# An antibody Fv against a plant leucine-rich repeat protein

Target sequence: MNLTGTIPPHLGNLSFLVRLEFGNNSFHGTLPQELSRLRRLTRVSFANNIFVGTIPSWFGSLSKLQRMRLNGNQFSGSIPTAIFNLSALQGIDLSQGRS

Starting Fv: VH: QVQLQESGPGLVAPSQSLSITCTVSGFSLSKFPMNWVRQPPGKGLEWLGMIRKDGSTSYNSALKSRLSISKDNSKSQVFLKMNSLHTDDTARYYCARSVLGLFPYWGQGTTVTVSS VL: DIVLTQSPASLSASVGETVTITCRASGNIYNYLAWYQQKQGKSPQLLVYYTSPLIDGVPSRFSGSGSGTQYSLKINSLQPDDFGSYYCQHYYSSITFGGGTKLEIK

This is the structural model for those sequences.
Amino acid sequence: MNLTGTIPPHLGNLSFLVRLEFGNNSFHGTLPQELSRLRRLTRVSFANNIFVGTIPSWFGSLSKLQRMRLNGNQFSGSIPTAIFNLSALQGIDLSQGRS
Amino acid sequence: QVQLQESGPGLVAPSQSLSITCTVSGFSLSKFPMNWVRQPPGKGLEWLGMIRKDGSTSYNSALKSRLSISKDNSKSQVFLKMNSLHTDDTARYYCARSVLGLFPYWGQGTTVTVSS
Amino acid sequence: DIVLTQSPASLSASVGETVTITCRASGNIYNYLAWYQQKQGKSPQLLVYYTSPLIDGVPSRFSGSGSGTQYSLKINSLQPDDFGSYYCQHYYSSITFGGGTKLEIK
Repeated sequence: MNLTGTIPPHLGNLSFLVRLEFGNNSFHGTLPQELSRLRRLTRVSFANNIFVGTIPSWFGSLSKLQRMRLNGNQFSGSIPTAIFNLSALQGIDLSQGRS
Repeated sequence: QVQLQESGPGLVAPSQSLSITCTVSGFSLSKFPMNWVRQPPGKGLEWLGMIRKDGSTSYNSALKSRLSISKDNSKSQVFLKMNSLHTDDTARYYCARSVLGLFPYWGQGTTVTVSS
Repeated sequence: DIVLTQSPASLSASVGETVTITCRASGNIYNYLAWYQQKQGKSPQLLVYYTSPLIDGVPSRFSGSGSGTQYSLKINSLQPDDFGSYYCQHYYSSITFGGGTKLEIK
């Protein structure tokens, strides 16, 4: 599947979501702040797209998050310290290059 | 704001026991593992052990027989006890909060001198 | 248990120089390698996670690299604030710190 476009901010209204799987597409733009409303998320993947901007600090508000993949994008900057406040976190991949 | 503060005896005689308290604020001990790390004067960092969210512990194998880590979630306190002290146990003792085996948050440490 | 060997144990350098500190693991740690800076009299501060990504607030003149058993931290254009001790730490199978590298002003 090779979807294009941006992540719609209205996705943040789907408060029942436990997982977001947008990996391996051609999505661009930034990750909308409205996703911080999805407090039930345990897994997110935005891996292997063309997202830009900084890695959002609002990921730190997703208190149930266990797995997070942002690898293979064009994010810039350093890792927000807020991510280290995620008490349920089991794994992260924030690299912008494959190793 | 995450804060960690160690409090210990300063000076302890050889063969006695060491007790250090780490008081935390800005988070719950039920949500994060806590670790003890020491640093002898002029030397490197040595991980001593951890207490997990559920109260289970793991220790540095070389020191395991002398170490005990416990906590009181309601008082926001983590405790280190070390028995049978030697002068080699002179060090700065840190508590640190971990996630994924990483230590982004440390206390300022407390110095313990083991001397007659 | 995997042992981390840092080199050099100490080095002297001037402001503006570029230095590289190495960390060798006795077995593959699959990039689960972090770097810490400790300034004199202070607690350690996490700089690098998973070999290369920098923690927020760390200057871009720091760069981590490596794979397998060989890892390094490079500091370009040293600033006065960069002097202190540096520790690698793996978190692959257990928690172990390297012996440290003391970086002193020449």

The target was a leucine-rich repeat-containing N-terminal plant-type domain-containing protein from Pentapetalae, possibly just one domain of it. Nothing here was measured: the structures and all effects on binding are a prediction model's presumably reasonable guesses. Antibody residues are labelled heavy or light and numbered sequentially along each chain, not by an antibody scheme.

The starting site centred on target Phe84, in a short helix, against which lay heavy Val99, heavy Pro104 and light Ile55. Heavy Arg97 hydrogen-bonded to the Phe84 backbone and to target Asn85. On one side, the heavy loops covered target Ser87, Leu89, Gln90 and Ile92. On the other, CDR-L2 ran along target Ser78 and Ile79.

Each candidate was made from, and compared with, the best design so far, called the reference.

## The heavy loops and their light-chain neighbours

The first candidate, heavy L100V/light I55A, was expected to reduce affinity. Heavy Leu100 had rested on target Leu89, Gln90 and Ile92, and light Ile55 on target Phe84. Shortening both side chains plausibly removed hydrophobic contact in two places, but the model could not place the candidate reliably, so its new contacts were unknown. The starting design remained the reference.

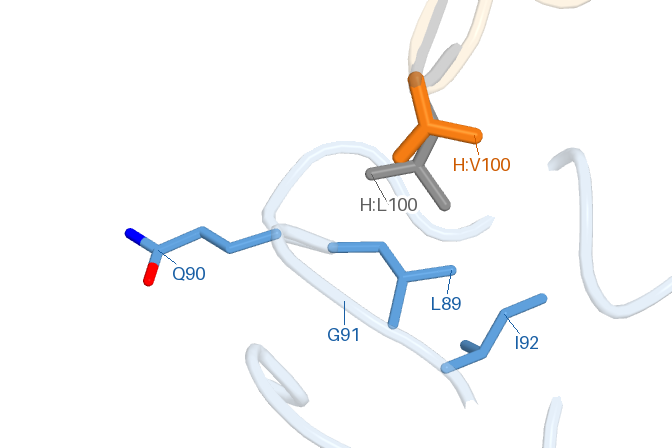
Heavy L100V is overlaid on the reference pose near target Leu89, Gln90 and Ile92, with the old side chain gray, the new one orange and target residues blue. Here and below, any dashes link polar atoms that lie close in one sampled model; only those that persist from model to model count as bonds in the text.

Heavy R97S/light L54I was expected to reduce affinity greatly. No trustworthy complex emerged, though serine is probably too short to reproduce the hydrogen bonds from heavy Arg97 to target Phe84 and Asn85. Light Leu54 had bonded to target Ile79 backbone to backbone, which isoleucine could do in principle. That made the arginine the likelier loss, without proving it.

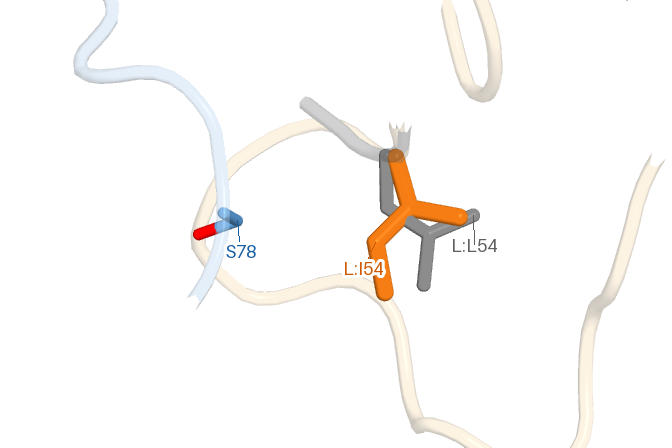
Light L54I is superimposed on the reference pose beside target Ser78.

For heavy K53Q/light P53E, the prediction was reduced affinity. Heavy Lys53 had donated a hydrogen bond to the backbone of target Ser87, while light Pro53 had touched target Ile79. The new binding geometry was uncertain. A charged glutamate may have suited that nonpolar neighbour poorly, or glutamine may have been an inadequate substitute for lysine.

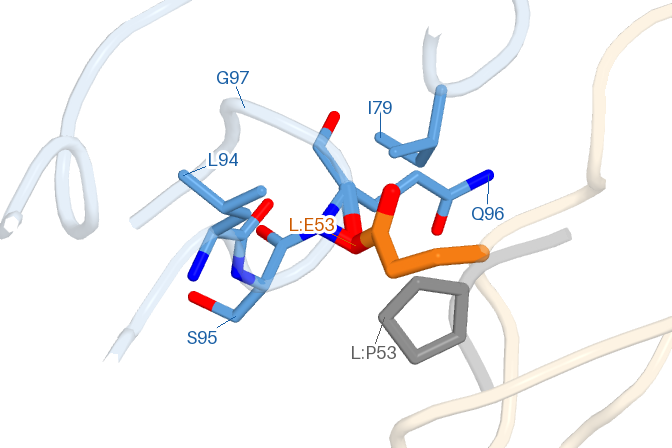
Light P53E is shown with target Ile79 and Leu94 through Gly97.

Heavy V99L/P104L was expected to enhance affinity. Both CDR-H3 positions kept their contact with target Phe84, while heavy Leu99 also reached target Leu89 and heavy Leu104 reached target Thr81. Elsewhere, heavy Lys31 came to rest on target Ser87. The longer nonpolar side chains appeared to fill the space around the helix more completely, although their separate contributions were unknown. Both mutations were carried forward in the new reference.

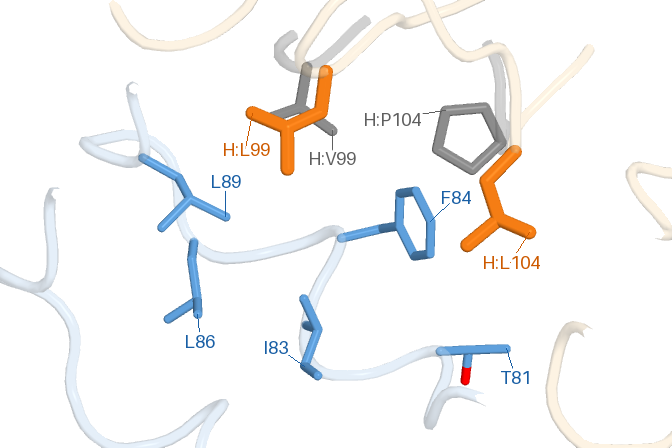
Heavy V99L/P104L is shown among target Thr81, Ile83, Phe84, Leu86 and Leu89.

On its own, heavy F32L was expected to reduce affinity. The phenylalanine in CDR-H1 had spanned target Asn85 and Ser87, whereas leucine touched only Ser87. Across the interface, light Pro53 also lost target Ile79. A flat ring can lie against polar groups as well as nonpolar ones, and it probably covered this surface better than a branched chain.

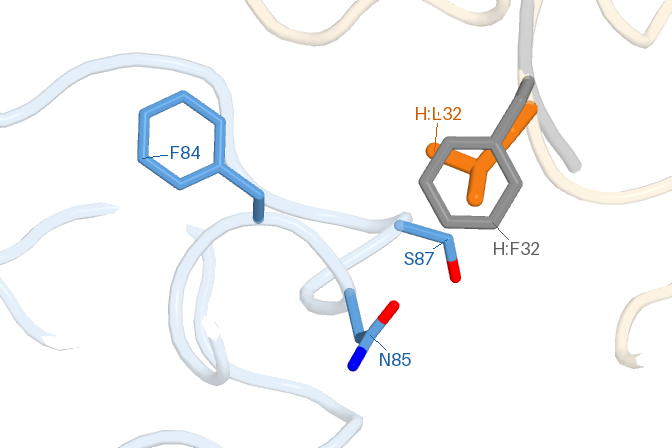
Heavy F32L appears beside target Phe84, Asn85 and Ser87.

Heavy L99I/light D56L brought a large expected reduction in affinity. Heavy Leu99 had bridged target Phe84 and Leu89. Light Asp56 had hydrogen-bonded to target Ser78 through both side chain and backbone, and to target Ile79 through the backbone. Leucine cannot supply that side-chain bond, and isoleucine branches closer to the main chain than the leucine it replaced. Either could have mattered, and there was no dependable structure to distinguish them.

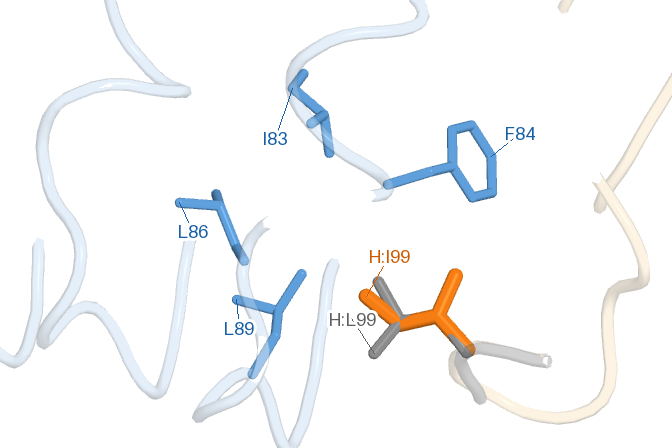
Heavy L99I is placed on the reference pose with target Ile83, Phe84, Leu86 and Leu89.

With heavy K31L/L104N, affinity was expected to fall sharply. Heavy Lys31 had contacted target Ser87, and heavy Leu104 had covered target Thr81 and Phe84. The model did not settle on a binding mode. A polar amide beside the target's aromatic ring was a plausible cause, but the lost lysine could also have contributed.

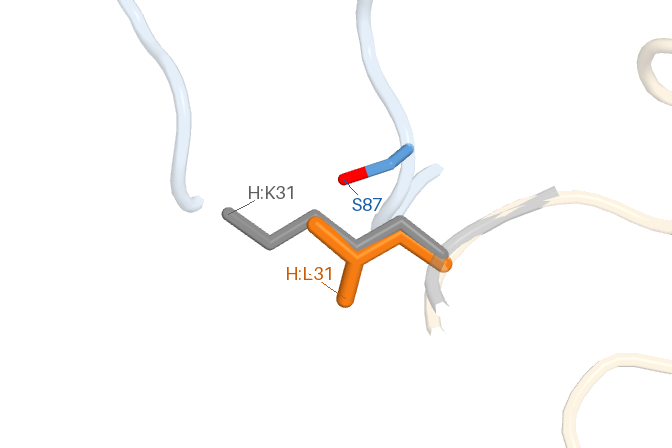
Heavy K31L is overlaid on the reference pose next to target Ser87.

Heavy Y105H/light S52G was expected to reduce affinity. Heavy Tyr105 had only grazed target Thr81 and Asn85, and histidine similarly brushed target Phe84 and Asn85. Light position 52 made no consistent contact as either serine or glycine. The contacts therefore did not explain this result.

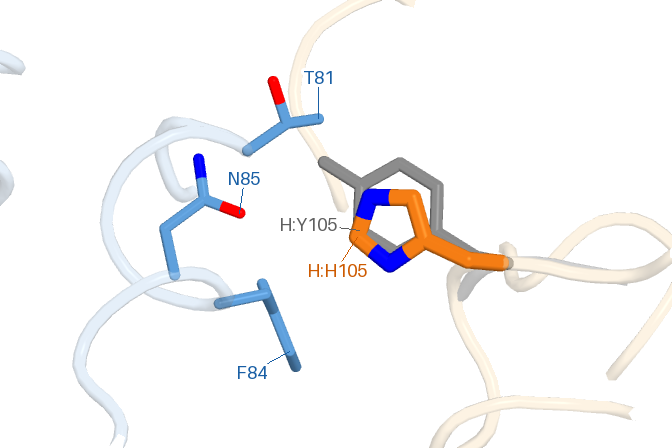
Heavy Y105H is shown near target Thr81, Phe84 and Asn85.

## CDR-L2 and the surface around target Ile79

Light P53I/L54F was expected to enhance affinity. Light Ile53 kept proline's contact with target Ile79 and added target Leu94. Light Phe54 gave up leucine's contact with target Ser78 but lay against target Arg98, and its backbone bonded to target Gly77 as well as Ile79. Light Ser52 now touched target Gly97 and made a backbone hydrogen bond with Arg98, while light Tyr49 gained contact with target Phe84.

Together, the mutations seemed to extend the interface onto the target's C-terminal loop. Larger hydrophobic side chains, or a backbone freed from proline's ring, could have allowed this. Both joined heavy V99L/P104L in the reference.

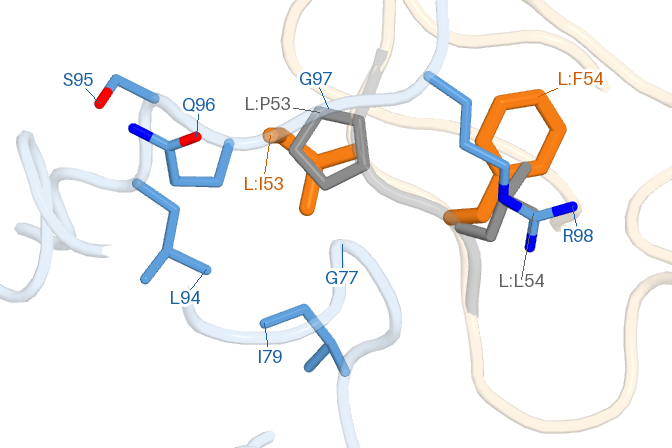
Light P53I/L54F is shown with target Gly77, Ile79 and Leu94 through Arg98.

The candidate carrying heavy Y105W/light I53V was expected to have reduced affinity. Tryptophan settled against target Phe84 and Asn85, where tyrosine had made only glancing contacts with the helix. However, light Val53 lost isoleucine's hold on target Ile79 and Leu94, merely skimming target Gly77, Ser95 and Gly97, and light Leu46 lost target Phe84. Those losses apparently outweighed anything the larger ring added.

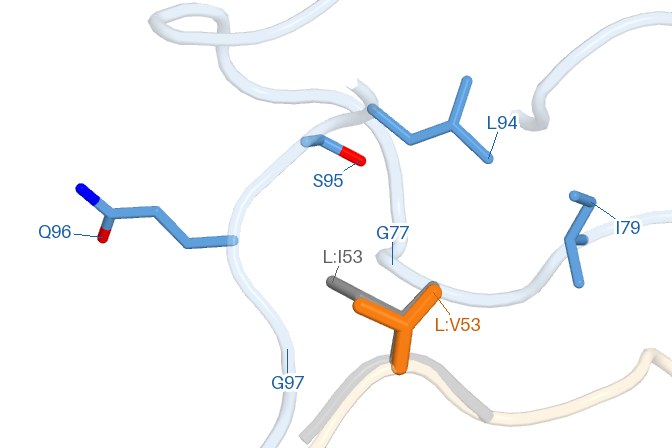
Light I53V appears with target Gly77, Ile79 and Leu94 through Gly97.

## Around target Phe84, Asn85 and Ser87

Heavy F32H was expected to reduce affinity. Histidine touched target Asn85 and Ser87 just as phenylalanine had, although light Tyr49 lost target Phe84. The local contacts offered no clear explanation. Taken with heavy F32L, the result suggested that this position favoured a ring that was also nonpolar.

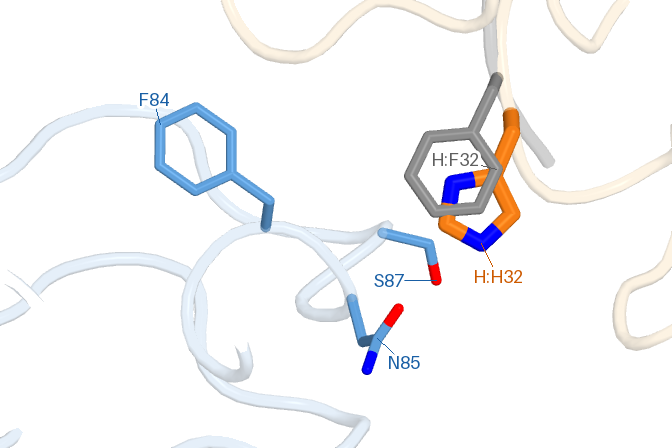
Heavy F32H is shown against target Phe84, Asn85 and Ser87.

For heavy F32S/light I55F, a steep reduction in affinity was predicted. The candidate could not be positioned with confidence. Serine removed the ring that had covered target Asn85 and Ser87, while phenylalanine may have crowded target Phe84 where light Ile55 had fitted. The earlier single mutations cast suspicion on heavy position 32, but did not clear the light mutation.

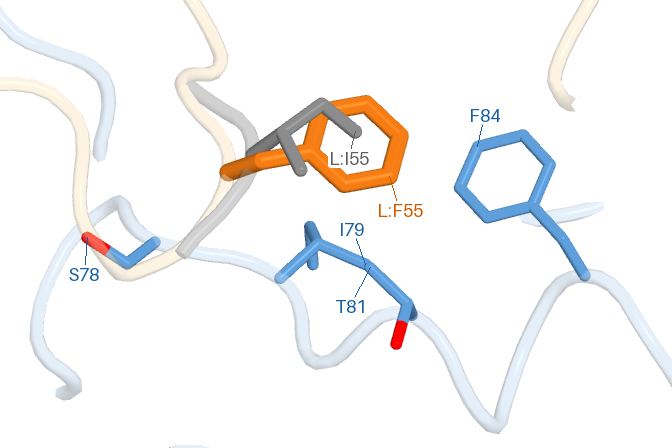
Light I55F is superimposed on the reference pose near target Ser78, Ile79, Thr81 and Phe84.

Heavy L104E/light I53A was expected to reduce affinity substantially. It put a charge where leucine had met target Thr81 and Phe84, and left only a methyl group where isoleucine had reached target Ile79 and Leu94. Both hydrophobic patches may have suffered, though the modelled complex was too uncertain to show how.

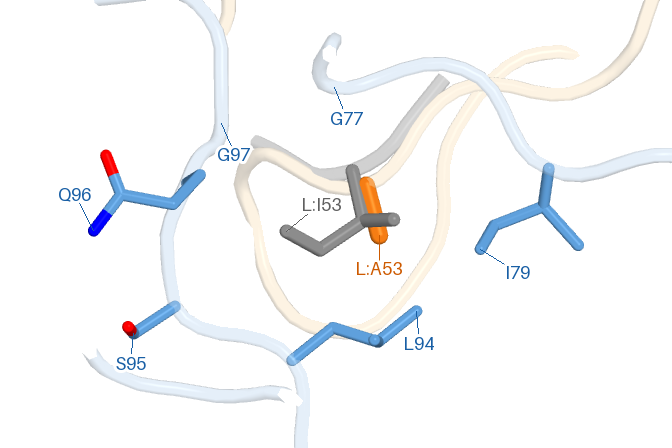
Light I53A is placed on the reference pose with target Gly77, Ile79 and Leu94 through Gly97.

The single mutation heavy L104D was expected to reduce affinity greatly. It gave no reliable pose, but here the effect belonged to one position. Replacing the leucine against target Thr81 and Phe84 probably sacrificed packing and required a carboxylate to shed water beside a nonpolar ring. This reading also fitted the candidates with asparagine or glutamate there.

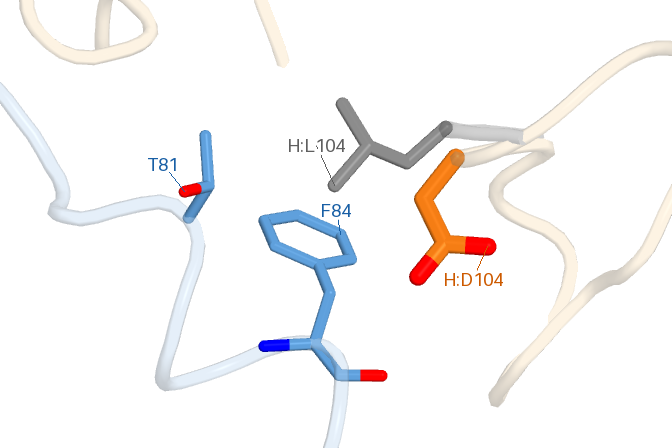
Heavy L104D is overlaid on the reference pose beside target Thr81 and Phe84.

Heavy F32L/R97K led to a large predicted loss of affinity. Both original residues had engaged target Asn85, and no convincing arrangement was found for their replacements. Lysine keeps arginine's charge but lacks its broad, planar set of hydrogen-bond donors. Heavy F32L alone had been less damaging, albeit in an earlier reference, which hinted that charge was not enough at heavy position 97.

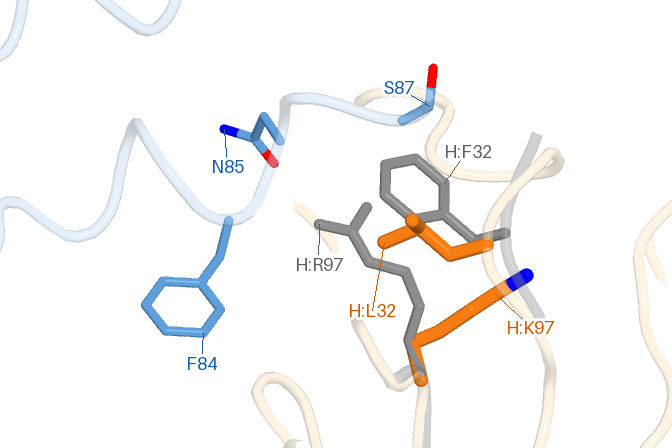
Heavy F32L/R97K is superimposed on the reference pose with target Phe84, Asn85 and Ser87.

## The light framework and the adjoining loop

Light Y49L was expected to enhance affinity greatly. This framework tyrosine had contacted target Ile79 and Phe84, whereas leucine touched only Phe84. Light Asp56 gained a hydrogen bond to the backbone of target Ile79 but stopped packing against target Ser78, and light Ser63 lost target Arg98. The smaller side chain may have let CDR-L2 sit more comfortably, although the contacts alone did not account for so large an effect. This candidate became the reference.

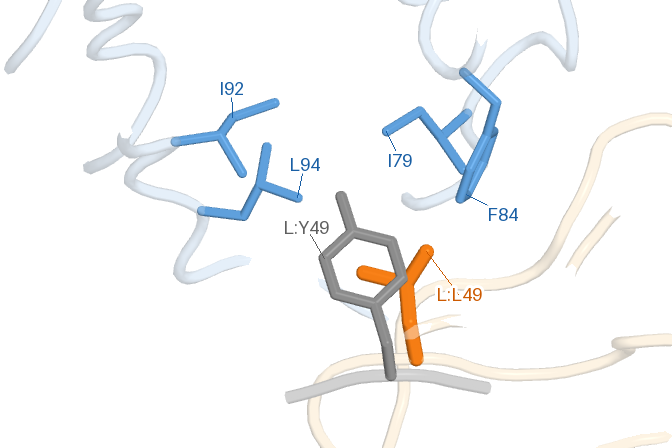
Light Y49L is shown among target Ile79, Phe84, Ile92 and Leu94.

Heavy F32M/light F54L was expected to reduce affinity. Methionine retained target Ser87 but lost Asn85, as leucine had. Light Leu54 kept its backbone bond to target Ile79 but lost target Gly77 and Arg98. Light Ser52 also let go of target Gly97 and Arg98, and light Asp56 lost its recently gained bond, although light Leu49 picked up target Ile79. The pattern suggested that light Phe54 helped hold the target's C-terminal loop, but the two mutations were not separated. Neither was kept.

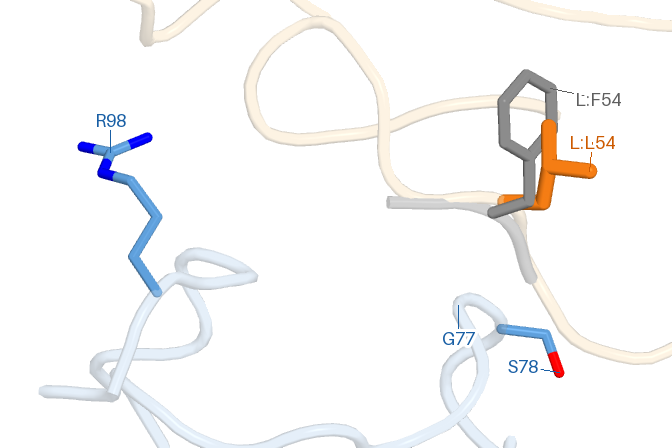
Light F54L appears beside target Gly77, Ser78 and Arg98.

## The whole interface

The best design combined heavy V99L/P104L with light Y49L/P53I/L54F. Its interface was modelled with confidence, and its expected affinity was far above that of the starting Fv.

Final Fv: VH: QVQLQESGPGLVAPSQSLSITCTVSGFSLSKFPMNWVRQPPGKGLEWLGMIRKDGSTSYNSALKSRLSISKDNSKSQVFLKMNSLHTDDTARYYCARSLLGLFLYWGQGTTVTVSS VL: DIVLTQSPASLSASVGETVTITCRASGNIYNYLAWYQQKQGKSPQLLVLYTSIFIDGVPSRFSGSGSGTQYSLKINSLQPDDFGSYYCQHYYSSITFGGGTKLEIK

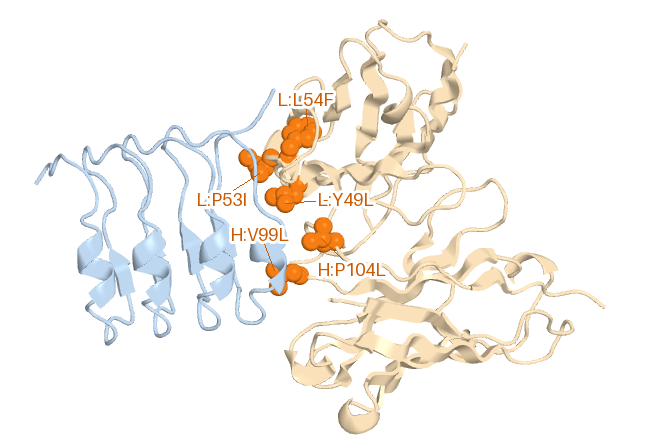
The final complex is shown with the target pale blue, the Fv pale orange and the side chains that differ from the start as orange spheres.

The predictions favoured an aliphatic pocket around target Phe84, built from heavy Leu99, Leu102 and Leu104 and light Leu46, Leu49 and Ile55. Single mutations supported leucine over aspartate at heavy 104 and over tyrosine at light 49. Beside the pocket, the preferred design kept heavy Phe32 across target Asn85 and Ser87, heavy Arg97 and Lys53 as hydrogen-bond donors, and heavy Leu100 on target Leu89 and Gln90.

Along CDR-L2, the predictions favoured light Ile53 reaching target Ile79 and Leu94, aromatic light Phe54 against target Arg98, and polar light Asp56 bonding to target Ser78 and Ile79. Backbone hydrogen bonds from this loop and the light framework further secured target Arg98. These side-chain preferences came from paired mutations and were therefore less certain.

The predictions argued against charged or polar residues at heavy 104 and against every replacement tried for heavy Phe32. More tentatively, they disfavoured shortening the hydrophobic side chains at heavy 100 and light 53 and 55, or giving up the hydrogen-bonding groups of heavy Arg97 and light Asp56.